The target was the Arabidopsis thaliana G-type lectin S-receptor-like serine/threonine-protein kinase SD3-1, represented by this sequence: EIQLGSKLVVGENTLWVSNNGDFALGFFNPPGLLNRFSIGIWFNSNSIPYDQRKVVWVAGAGVVVSDNSSYFELTRNGELVLFDSLLGVPVWNSKTNRFSVSSALLRDDGNLVLLKDREEIVWQSFG

The starting binder was an antibody Fv: VH: QVQLQESGPGLVKPSQTLSLTCSFSGFSLSTSGYYVGWIRQPSGKGLEWLAHIYYSGYTYYNPSLKSRLTISKDTSKNQVSLKITSVTAADTAVYFCARVRYDWFRGYTAMDVWGQGTLVTVSS VL: DIQMTQSTSSLSASVGDRVTITCRASQSISNYLSWYQQKPGKAVKLLIYDASNLETGVPSRFSGSGSGTDYTLTISSLQQEDFATYFCQQYDNYPLTFGQGTKLEIK

In silico complex, binder last:
């Protein structure tokens, strides 16, 4: 379960992983782009090279950041934010600051969900 | 030990197709981790990137030359080839191949190992 | 296209000197910049990647710095073997582009 304030940074190989390990969320370099990075969810198999893994969701329909200090954060007010540190602005957010989000979960079906009271789904990646 | 070696025709007549081969050892394009690319340098001038290819077959070309370039690989032979159609005297240069490190998380980095280059002259 | 400019085409120095070579990008390149050394008839050698990271096997007298649009390569105490041409290259966006080069010559 992903706590408020949790953060992923471009260039680090840290990931948000589903409980059974089958799915991972992290930064990746989309094909055809040089050093541009998106947030995606993919099937997390140790037997498949990362760049052959199927990306099943991409934040903001493929919005990218370019700087190695750019990040993806579950903010303390309950928003998912993709922030471009070079531009100094968010390039995408979940717009969930009024939803009373308590945490996030990458489910074993690959769906990233934002939870109220650690139970109620108030936002989801597949919706 | 990683090595790359270019081979080419030396002399090509105008309007013909220039074919170059990069043979390499110490790494493979059968799995992720590297691109192999082509760079040229006309005499007394700077370096110009031409194209590169990834193990998956993705190809990228310098747009100023894209209509005349074809890059391909033969993974079983550890070779990458470049063809340049309709050559002119402006295509006279030393041609280099180079390996580029790539990582899913960190992206594309610099050209870490180069061949020694092969001179191609376009003359009638 | 991102233009890379090395405003100095030739630089004279003596063994033991501290030398800096500059490179300017036409837009911010997020430290996606490498420095190369070229000697006639030799394979090009990578010195610095990601603006400031020393490539394995490169002497520690080489260093890189800069950010945004302005980058430098520094040789802290020039050696006889360092007389060569130096190129910067950006890999922030396609097409990959190089500076015109700076030739470092014996004074």
């Amino acid at each position: 379960e992903i706590q408020l304030g949790s953060k992923l940074v471009v260039g680090e190989n840290t990931l948000w992983v589903s409980n059974n390990g089958d799915f991972a969320l992290g930064f990746f370099n989309p094909p055809g782009l040089l050093n541009r990075f998106s947030i995606g969810i993919w099937f997390n198999s140790n037997s498949i090279p990362y760049d052959q893994r199927k990306v099943v969701w991409v934040a903001g329909a493929g919005v990218v950041v370019s700087d190695n200090s750019s990040y993806f954060e579950l903010t303390r007010n309950g928003e998912l934010v993709l922030f471009d540190s070079l531009l100094g602005v968010p390039v995408w957010n979940s717009k969930t600051n009024r939803f009373s989000v308590s945490s996030a979960l990458l489910r074993d079906d690959g769906n990233l969900v934002l939870l109220k009271d650690r139970e109620e789904i108030v936002w989801q990646s597949f919706g | 030990q990683v090595q790359l070696q270019e081979s080419g025709p030396g002399l090509v007549k105008p309007s013909q197709t220039l074919s170059l081969t990069c043979s390499f050892s110490g790494f493979s394009l059968s799995t992720s981790g590297y691109y192999v690319g082509w760079i040229r340098q006309p005499s007394g001038k700077g370096l110009e990137w031409l194209a590169h290819i990834y193990y998956s077959g993705y190809t990228y070309y310098n747009p100023s030359l894209k209509s005349r370039l074809t890059i391909s690989k033969d993974t079983s032979k550890n070779q990458v080839s470049l063809k340049i159609t309709s050559v002119t005297a402006a295509d006279t240069a030393v041609y280099f191949c180079a390996r580029v490190r790539y990582d899913w998380f960190r992206g594309y980095t610099a050209m870490d190992v180069w061949g020694q280059g092969t001179l191609v002259t376009v003359s009638s | 296209d991102i233009q890379m400019t090395q405003s100095t085409s030739s630089l004279s120095a003596s063994v033991g000197d501290r030398v800096t070579i500059t490179c300017r990008a036409s837009q911010s390149i997020s430290n996606y910049l490498s420095w190369y050394q070229q000697k006639p008839g030799k394979a090009v050698k990578l010195l610095i990647y990601d603006a400031s990271n020393l490539e394995t096997g490169v002497p520690s007298r080489f260093s890189g710095s800069g950010s945004g649009t302005d980058y430098t390569l520094t040789i802290s105490s020039l050696q006889q073997e360092d007389f060569a041409t130096y190129f910067c290259q950006q890999y922030d966006n396609y097409p990959l582009t190089f500076g015109q080069g700076t030739k470092l010559e014996i004074k």

The site was mostly loops, notably target N29 to N35, together with nonpolar strand residues L15, F28 and W42 and a helical turn at Y50 to Q52. Heavy-chain CDR-H3 covered the nonpolar patch, CDR-H2 reached target D51, and the light chain met target L34 to R36.

All structures and binding outcomes here came from prediction, not measurement. Numbering is sequential along each chain, and each step edited the best design so far, the template.

## Step 1: Light-chain 92

Light-chain D92N replaced an aspartate that made a salt bridge and a backbone hydrogen bond with target R36. The binder bearing it was predicted to stick far better than the starting design, and became the template.

N92 hydrogen-bonded to target N35 instead. Heavy-chain S32 and Y35 gained bonds to target D51 and G32, respectively, while some other contacts lapsed, so the benefit may have come from a resettling of the whole interface.

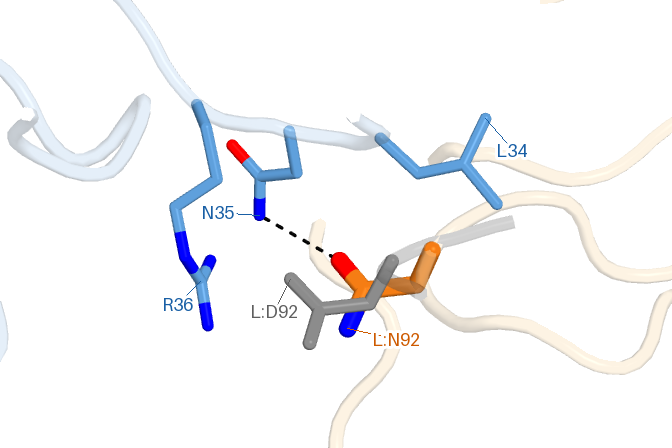
Light-chain D92N beside target L34, N35 and R36, with the old side chain gray, the new one orange and target residues blue. Throughout, dashed lines are the polar contacts of just the one model drawn; the text counts only contacts that most of the models share.

## Step 2: Heavy-chain aromatics

Heavy-chain Y35I, Y60S, Y102R and W104M came together. Y35 and Y60 had touched target G32; Y102 had lain against target N29, P31 and D51; and W104 had nestled among target F28, W42, Y50, D51 and V55. The set was predicted to be severely detrimental to binding and was dropped.

I35 and S60 made no steady contact, R102 hydrogen-bonded to target N29 but lost the ring's packing, and M104 no longer reached target V55. Lost aromatic surface was the likely cost, though no single edit could be blamed.

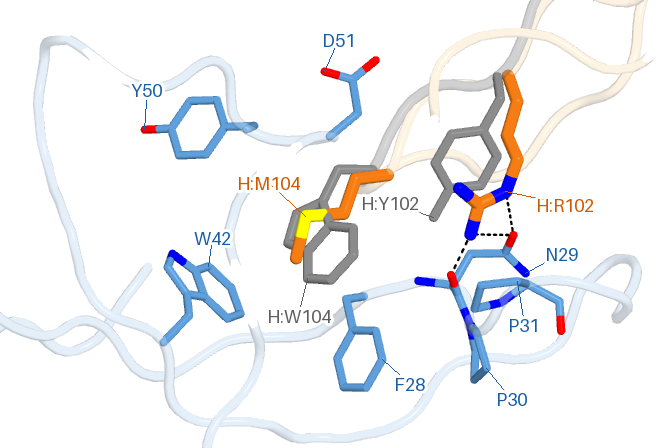
Heavy-chain W104M and Y102R with target F28, N29, P30, P31, W42, Y50 and D51.

## Step 3: The rim

Heavy-chain S30H joined light-chain S30N and N93L. The heavy-chain serine had grazed target Q52, the light-chain serine target N35, D67 and N68, and N93 target L34. This form gripped about as tightly in the model, and the template stayed.

Light-chain N30 gained a hydrogen bond to target N68, while the other two remained marginal. A bond at the rim may scarcely repay the water it displaces.

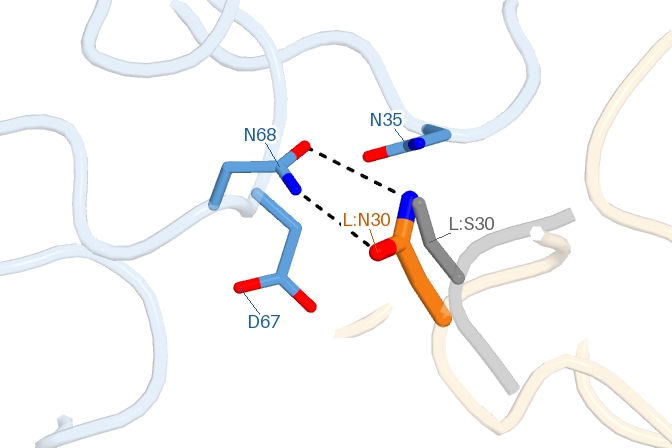
Light-chain S30N with target N35, D67 and N68.

## Step 4: Heavy-chain 58 and light-chain 92

Heavy-chain Y58I replaced a tyrosine without steady contact, and light-chain N92D replaced the asparagine bonded to target N35. Predicted binding probably moved downward, so the template was retained.

I58 packed against target P31, and D92 bonded to and lay against target N35 without recovering the original salt bridge. These contacts did not explain a decline.

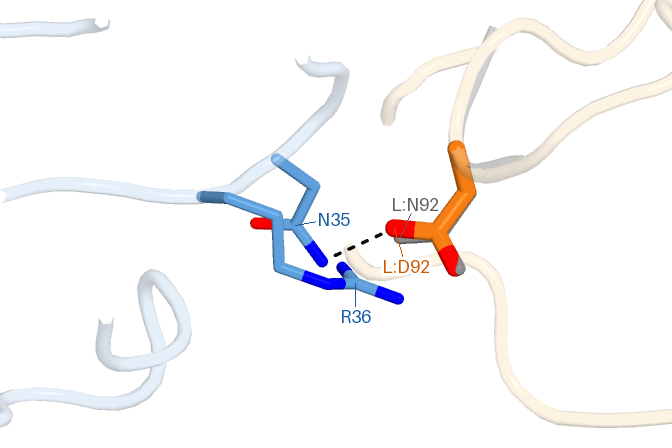
Light-chain N92D with target N35 and R36.

## Step 5: CDR-H1, CDR-H2 and CDR-L3

Heavy-chain Y58I and light-chain N92D returned alongside heavy-chain G33S and Y60S. G33 had only brushed target D51, and Y60 had rested on target G32. The model indicated improved binding, and all four edits entered the template.

I58 and D92 behaved as before. S33 hydrogen-bonded to target D51, S60 largely withdrew from target G32, and light-chain Y94 gained a bond to that glycine's backbone. Comparison with step 4 pointed to G33S and Y60S as a pair, perhaps supplying a donor for the carboxylate and room for the target loop.

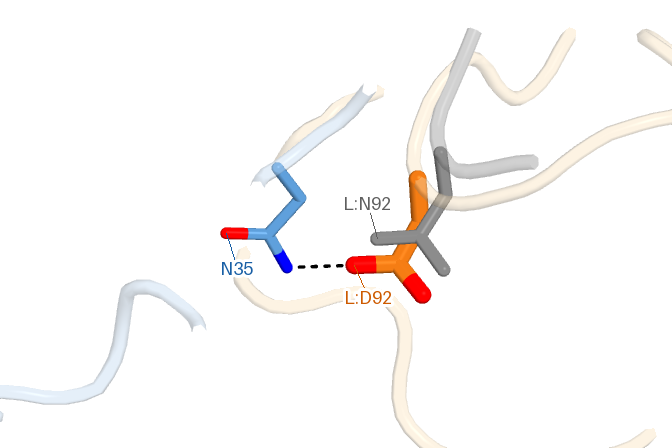
Light-chain N92D with target N35.

## Step 6: Heavy-chain 33 and 106, light-chain 94

Heavy-chain S33G and R106Q accompanied light-chain Y94W. S33 had bonded to target D51, R106 had skimmed target F37, and Y94 had engaged target G32 and L34. Predicted binding deteriorated slightly, and the edits were discarded.

W94 kept the backbone bond and the L34 contact but stopped packing on G32. G33 lost the D51 bond, and Q106 made only glancing contacts. Either loss could have contributed.

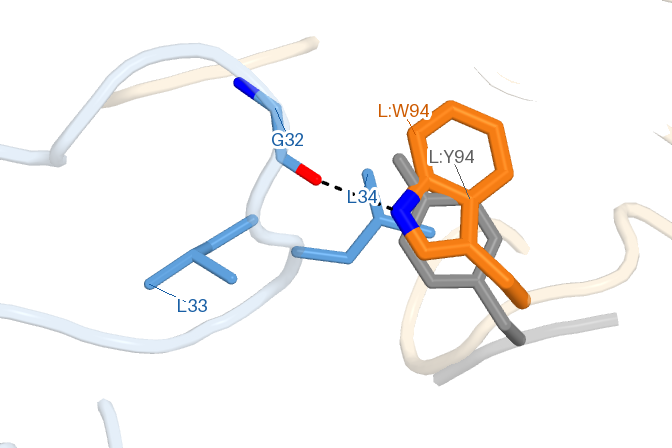
Light-chain Y94W with target G32, L33 and L34.

## Step 7: Light-chain 91 and 92

Light-chain Y91N and D92N replaced a tyrosine grazing target L34 and the aspartate bonded to target N35. This binder was predicted to stick about as well as the template, which stayed.

N91 still grazed L34, and N92 kept the bond. The large benefit of step 1 did not recur, suggesting that it depended on the surrounding sequence.

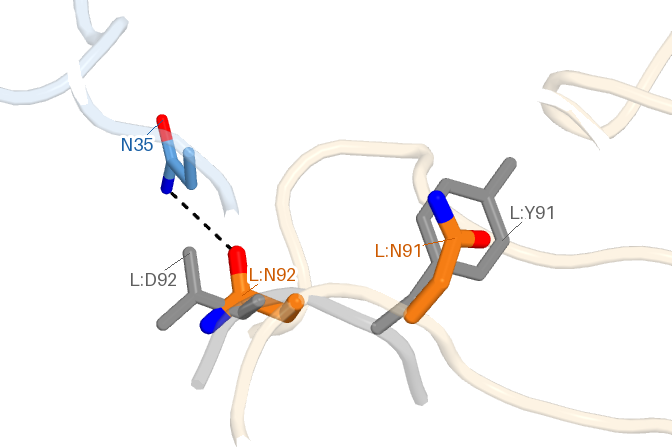
Light-chain D92N and Y91N with target N35.

## Step 8: Heavy-chain 33, 52 and 60

The edits were heavy-chain S33G, H52Y and S60Y. S33 had bonded to target D51, H52 had no steady partner, and S60 had brushed target G32. Together they were predicted to be detrimental to binding and were not kept.

Y60 packed against G32 and bonded to the target P31 backbone, while Y52 just reached target L34. However, the bond from position 33 disappeared, as did heavy-chain I58's contact with P31. The added rings may have crowded the loop.

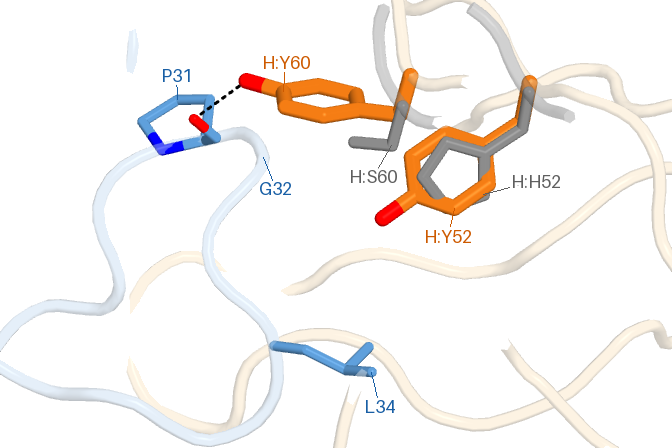
Heavy-chain S60Y and H52Y with target P31, G32 and L34.

## Step 9: Heavy-chain 32, 33 and 106

Heavy-chain S32T, S33G and R106Q changed an unengaged serine, the serine bonded to target D51 and the arginine near target F37. The modelled grip was about as tight, and the template stood.

T32 packed against target P49 and bonded to D51, plausibly standing in for S33. Q106 bonded to target N13 and the G11 backbone, which may also have compensated.

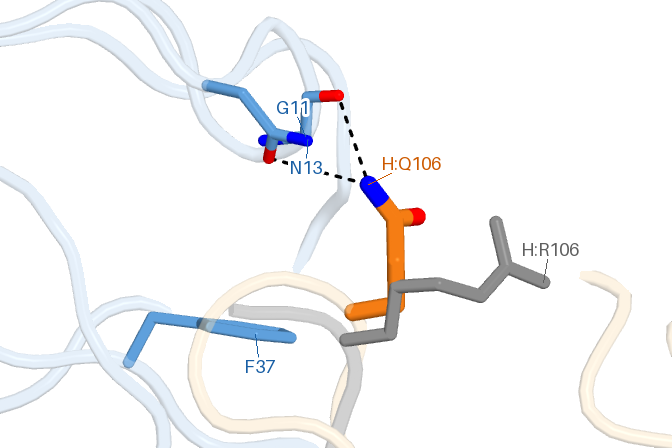
Heavy-chain R106Q with target G11, N13 and F37.

## Step 10: Heavy-chain 60 and 100

Heavy-chain S60N and V100I replaced a serine skimming target G32 and a valine without steady target contact. Predicted binding moved neither up nor down appreciably, and neither edit was adopted.

N60 bonded to the G32 backbone, while I100 stayed unengaged. Light-chain Y94 lost its packing on G32 and heavy-chain Y54 its bond to target D51, so gains and losses may have cancelled.

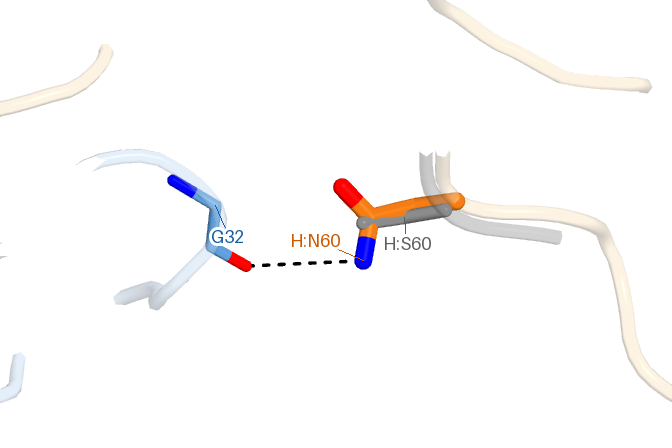
Heavy-chain S60N with target G32.

## Step 11: Heavy-chain 29 and 100

Heavy-chain L29F was paired with V100I; neither old residue had steadily touched the target. The model indicated slightly improved binding, and both edits joined the template.

Neither new residue made steady contact either, leaving the gain unexplained. Better internal support for the binding loops was one possibility.

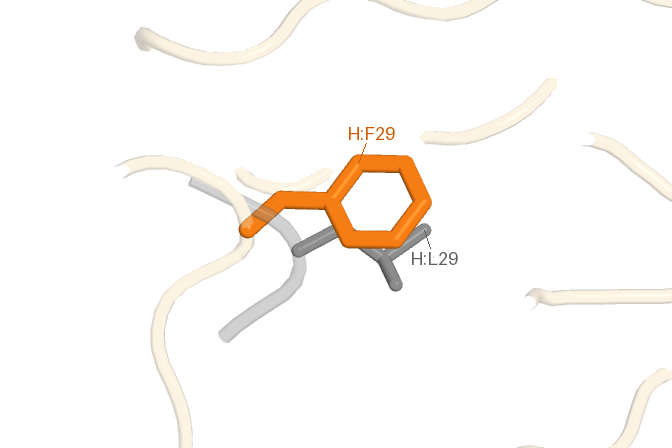
Heavy-chain L29F, with no target residue close enough to draw.

## Step 12: Light-chain tyrosines

Light-chain Y32T and Y94L removed two rings. Y32 had lain against target N35 and D67, bonding to the latter, and Y94 had covered target G32 and L34, bonding to the glycine's backbone. Predicted binding deteriorated, so both tyrosines stayed.

T32 retained only the N35 contact and L94 only L34. Heavy-chain losses included R106's salt bridge to target D67 and F105's packing on target L15. The shorter side chains probably lacked the reach to pack and hydrogen-bond at once.

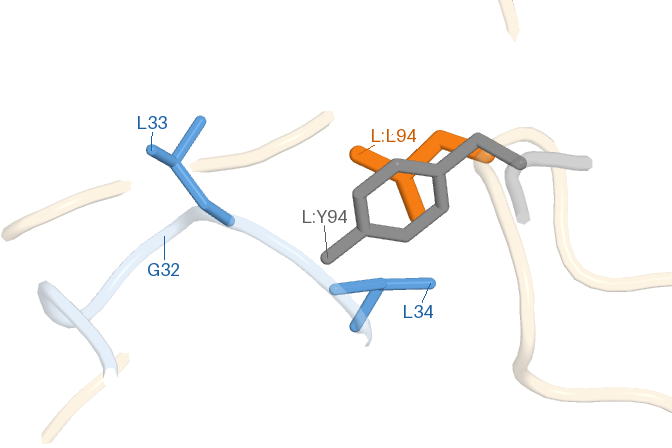
Light-chain Y94L with target G32, L33 and L34.

## Step 13: Heavy-chain 33 and 60, light-chain 92

Heavy-chain S33G and S60N came with light-chain D92N. The old residues had, respectively, bonded to target D51, brushed target G32 and bonded to target N35. This binder was expected to stick about as well as the template, which was kept.

N92 preserved the N35 contacts. N60 packed against G32 and bonded to its backbone, perhaps offsetting the lost D51 bond.

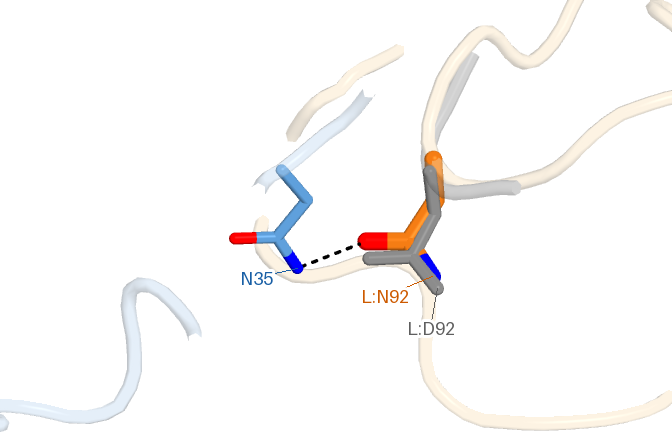
Light-chain D92N with target N35.

## Step 14: Light-chain 92 and 93

Light-chain D92S and N93I replaced the aspartate bonded to target N35 and an asparagine grazing target L34. The pair was predicted to be roughly neutral for binding and was not adopted.

Both new residues touched the target only lightly, suggesting that the N35 bond was dispensable here. Target D51 also changed partners, gaining a bond from heavy-chain S32 and losing those from heavy-chain S33 and Y55.

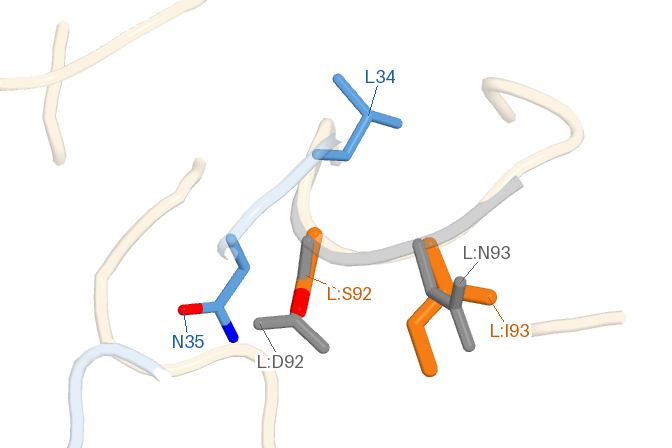
Light-chain D92S and N93I with target L34 and N35.

## The resulting design

The best design was the template from step 11: VH: QVQLQESGPGLVKPSQTLSLTCSFSGFSFSTSSYYVGWIRQPSGKGLEWLAHIYYSGITSYNPSLKSRLTISKDTSKNQVSLKITSVTAADTAVYFCARIRYDWFRGYTAMDVWGQGTLVTVSS VL: DIQMTQSTSSLSASVGDRVTITCRASQSISNYLSWYQQKPGKAVKLLIYDASNLETGVPSRFSGSGSGTDYTLTISSLQQEDFATYFCQQYDNYPLTFGQGTKLEIK

It carried heavy-chain L29F, G33S, Y58I, Y60S and V100I, with the light chain back at its starting sequence. It was predicted to bind far better than the start, through a confidently modelled interface.

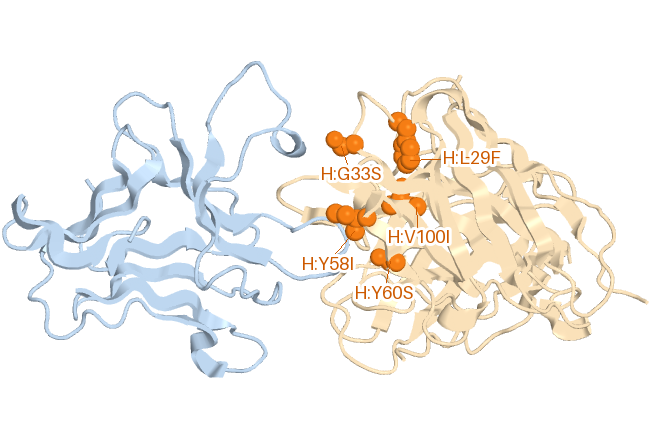
The final complex, with the target pale blue, the binder pale orange and side chains that differ from the start as orange spheres.

The predictions favored an aromatic core: heavy-chain W104 and F105 on the patch around target W42 and Y50, and heavy-chain Y35, Y102 and Y108 with light-chain Y32 and Y94 along the target's N29 to N35 loop. Replacing several of these rings together with nonaromatic side chains was the clearest thing to avoid, although F105 and Y108 were never varied.

Around that core, they favored hydroxyl donors for target D51, supplied by heavy-chain S33, Y54 and Y55, with nonpolar heavy-chain I58 against target P31 and positively charged heavy-chain R106 opposite target D67. A small polar residue suited heavy-chain 60, whereas tyrosines at heavy-chain 52 and 60 combined with loss of S33 fared worse. Light-chain 92 depended on context, accepting aspartate, asparagine or serine in later templates, and an extra hydrogen bond at the rim did not reliably improve predicted binding.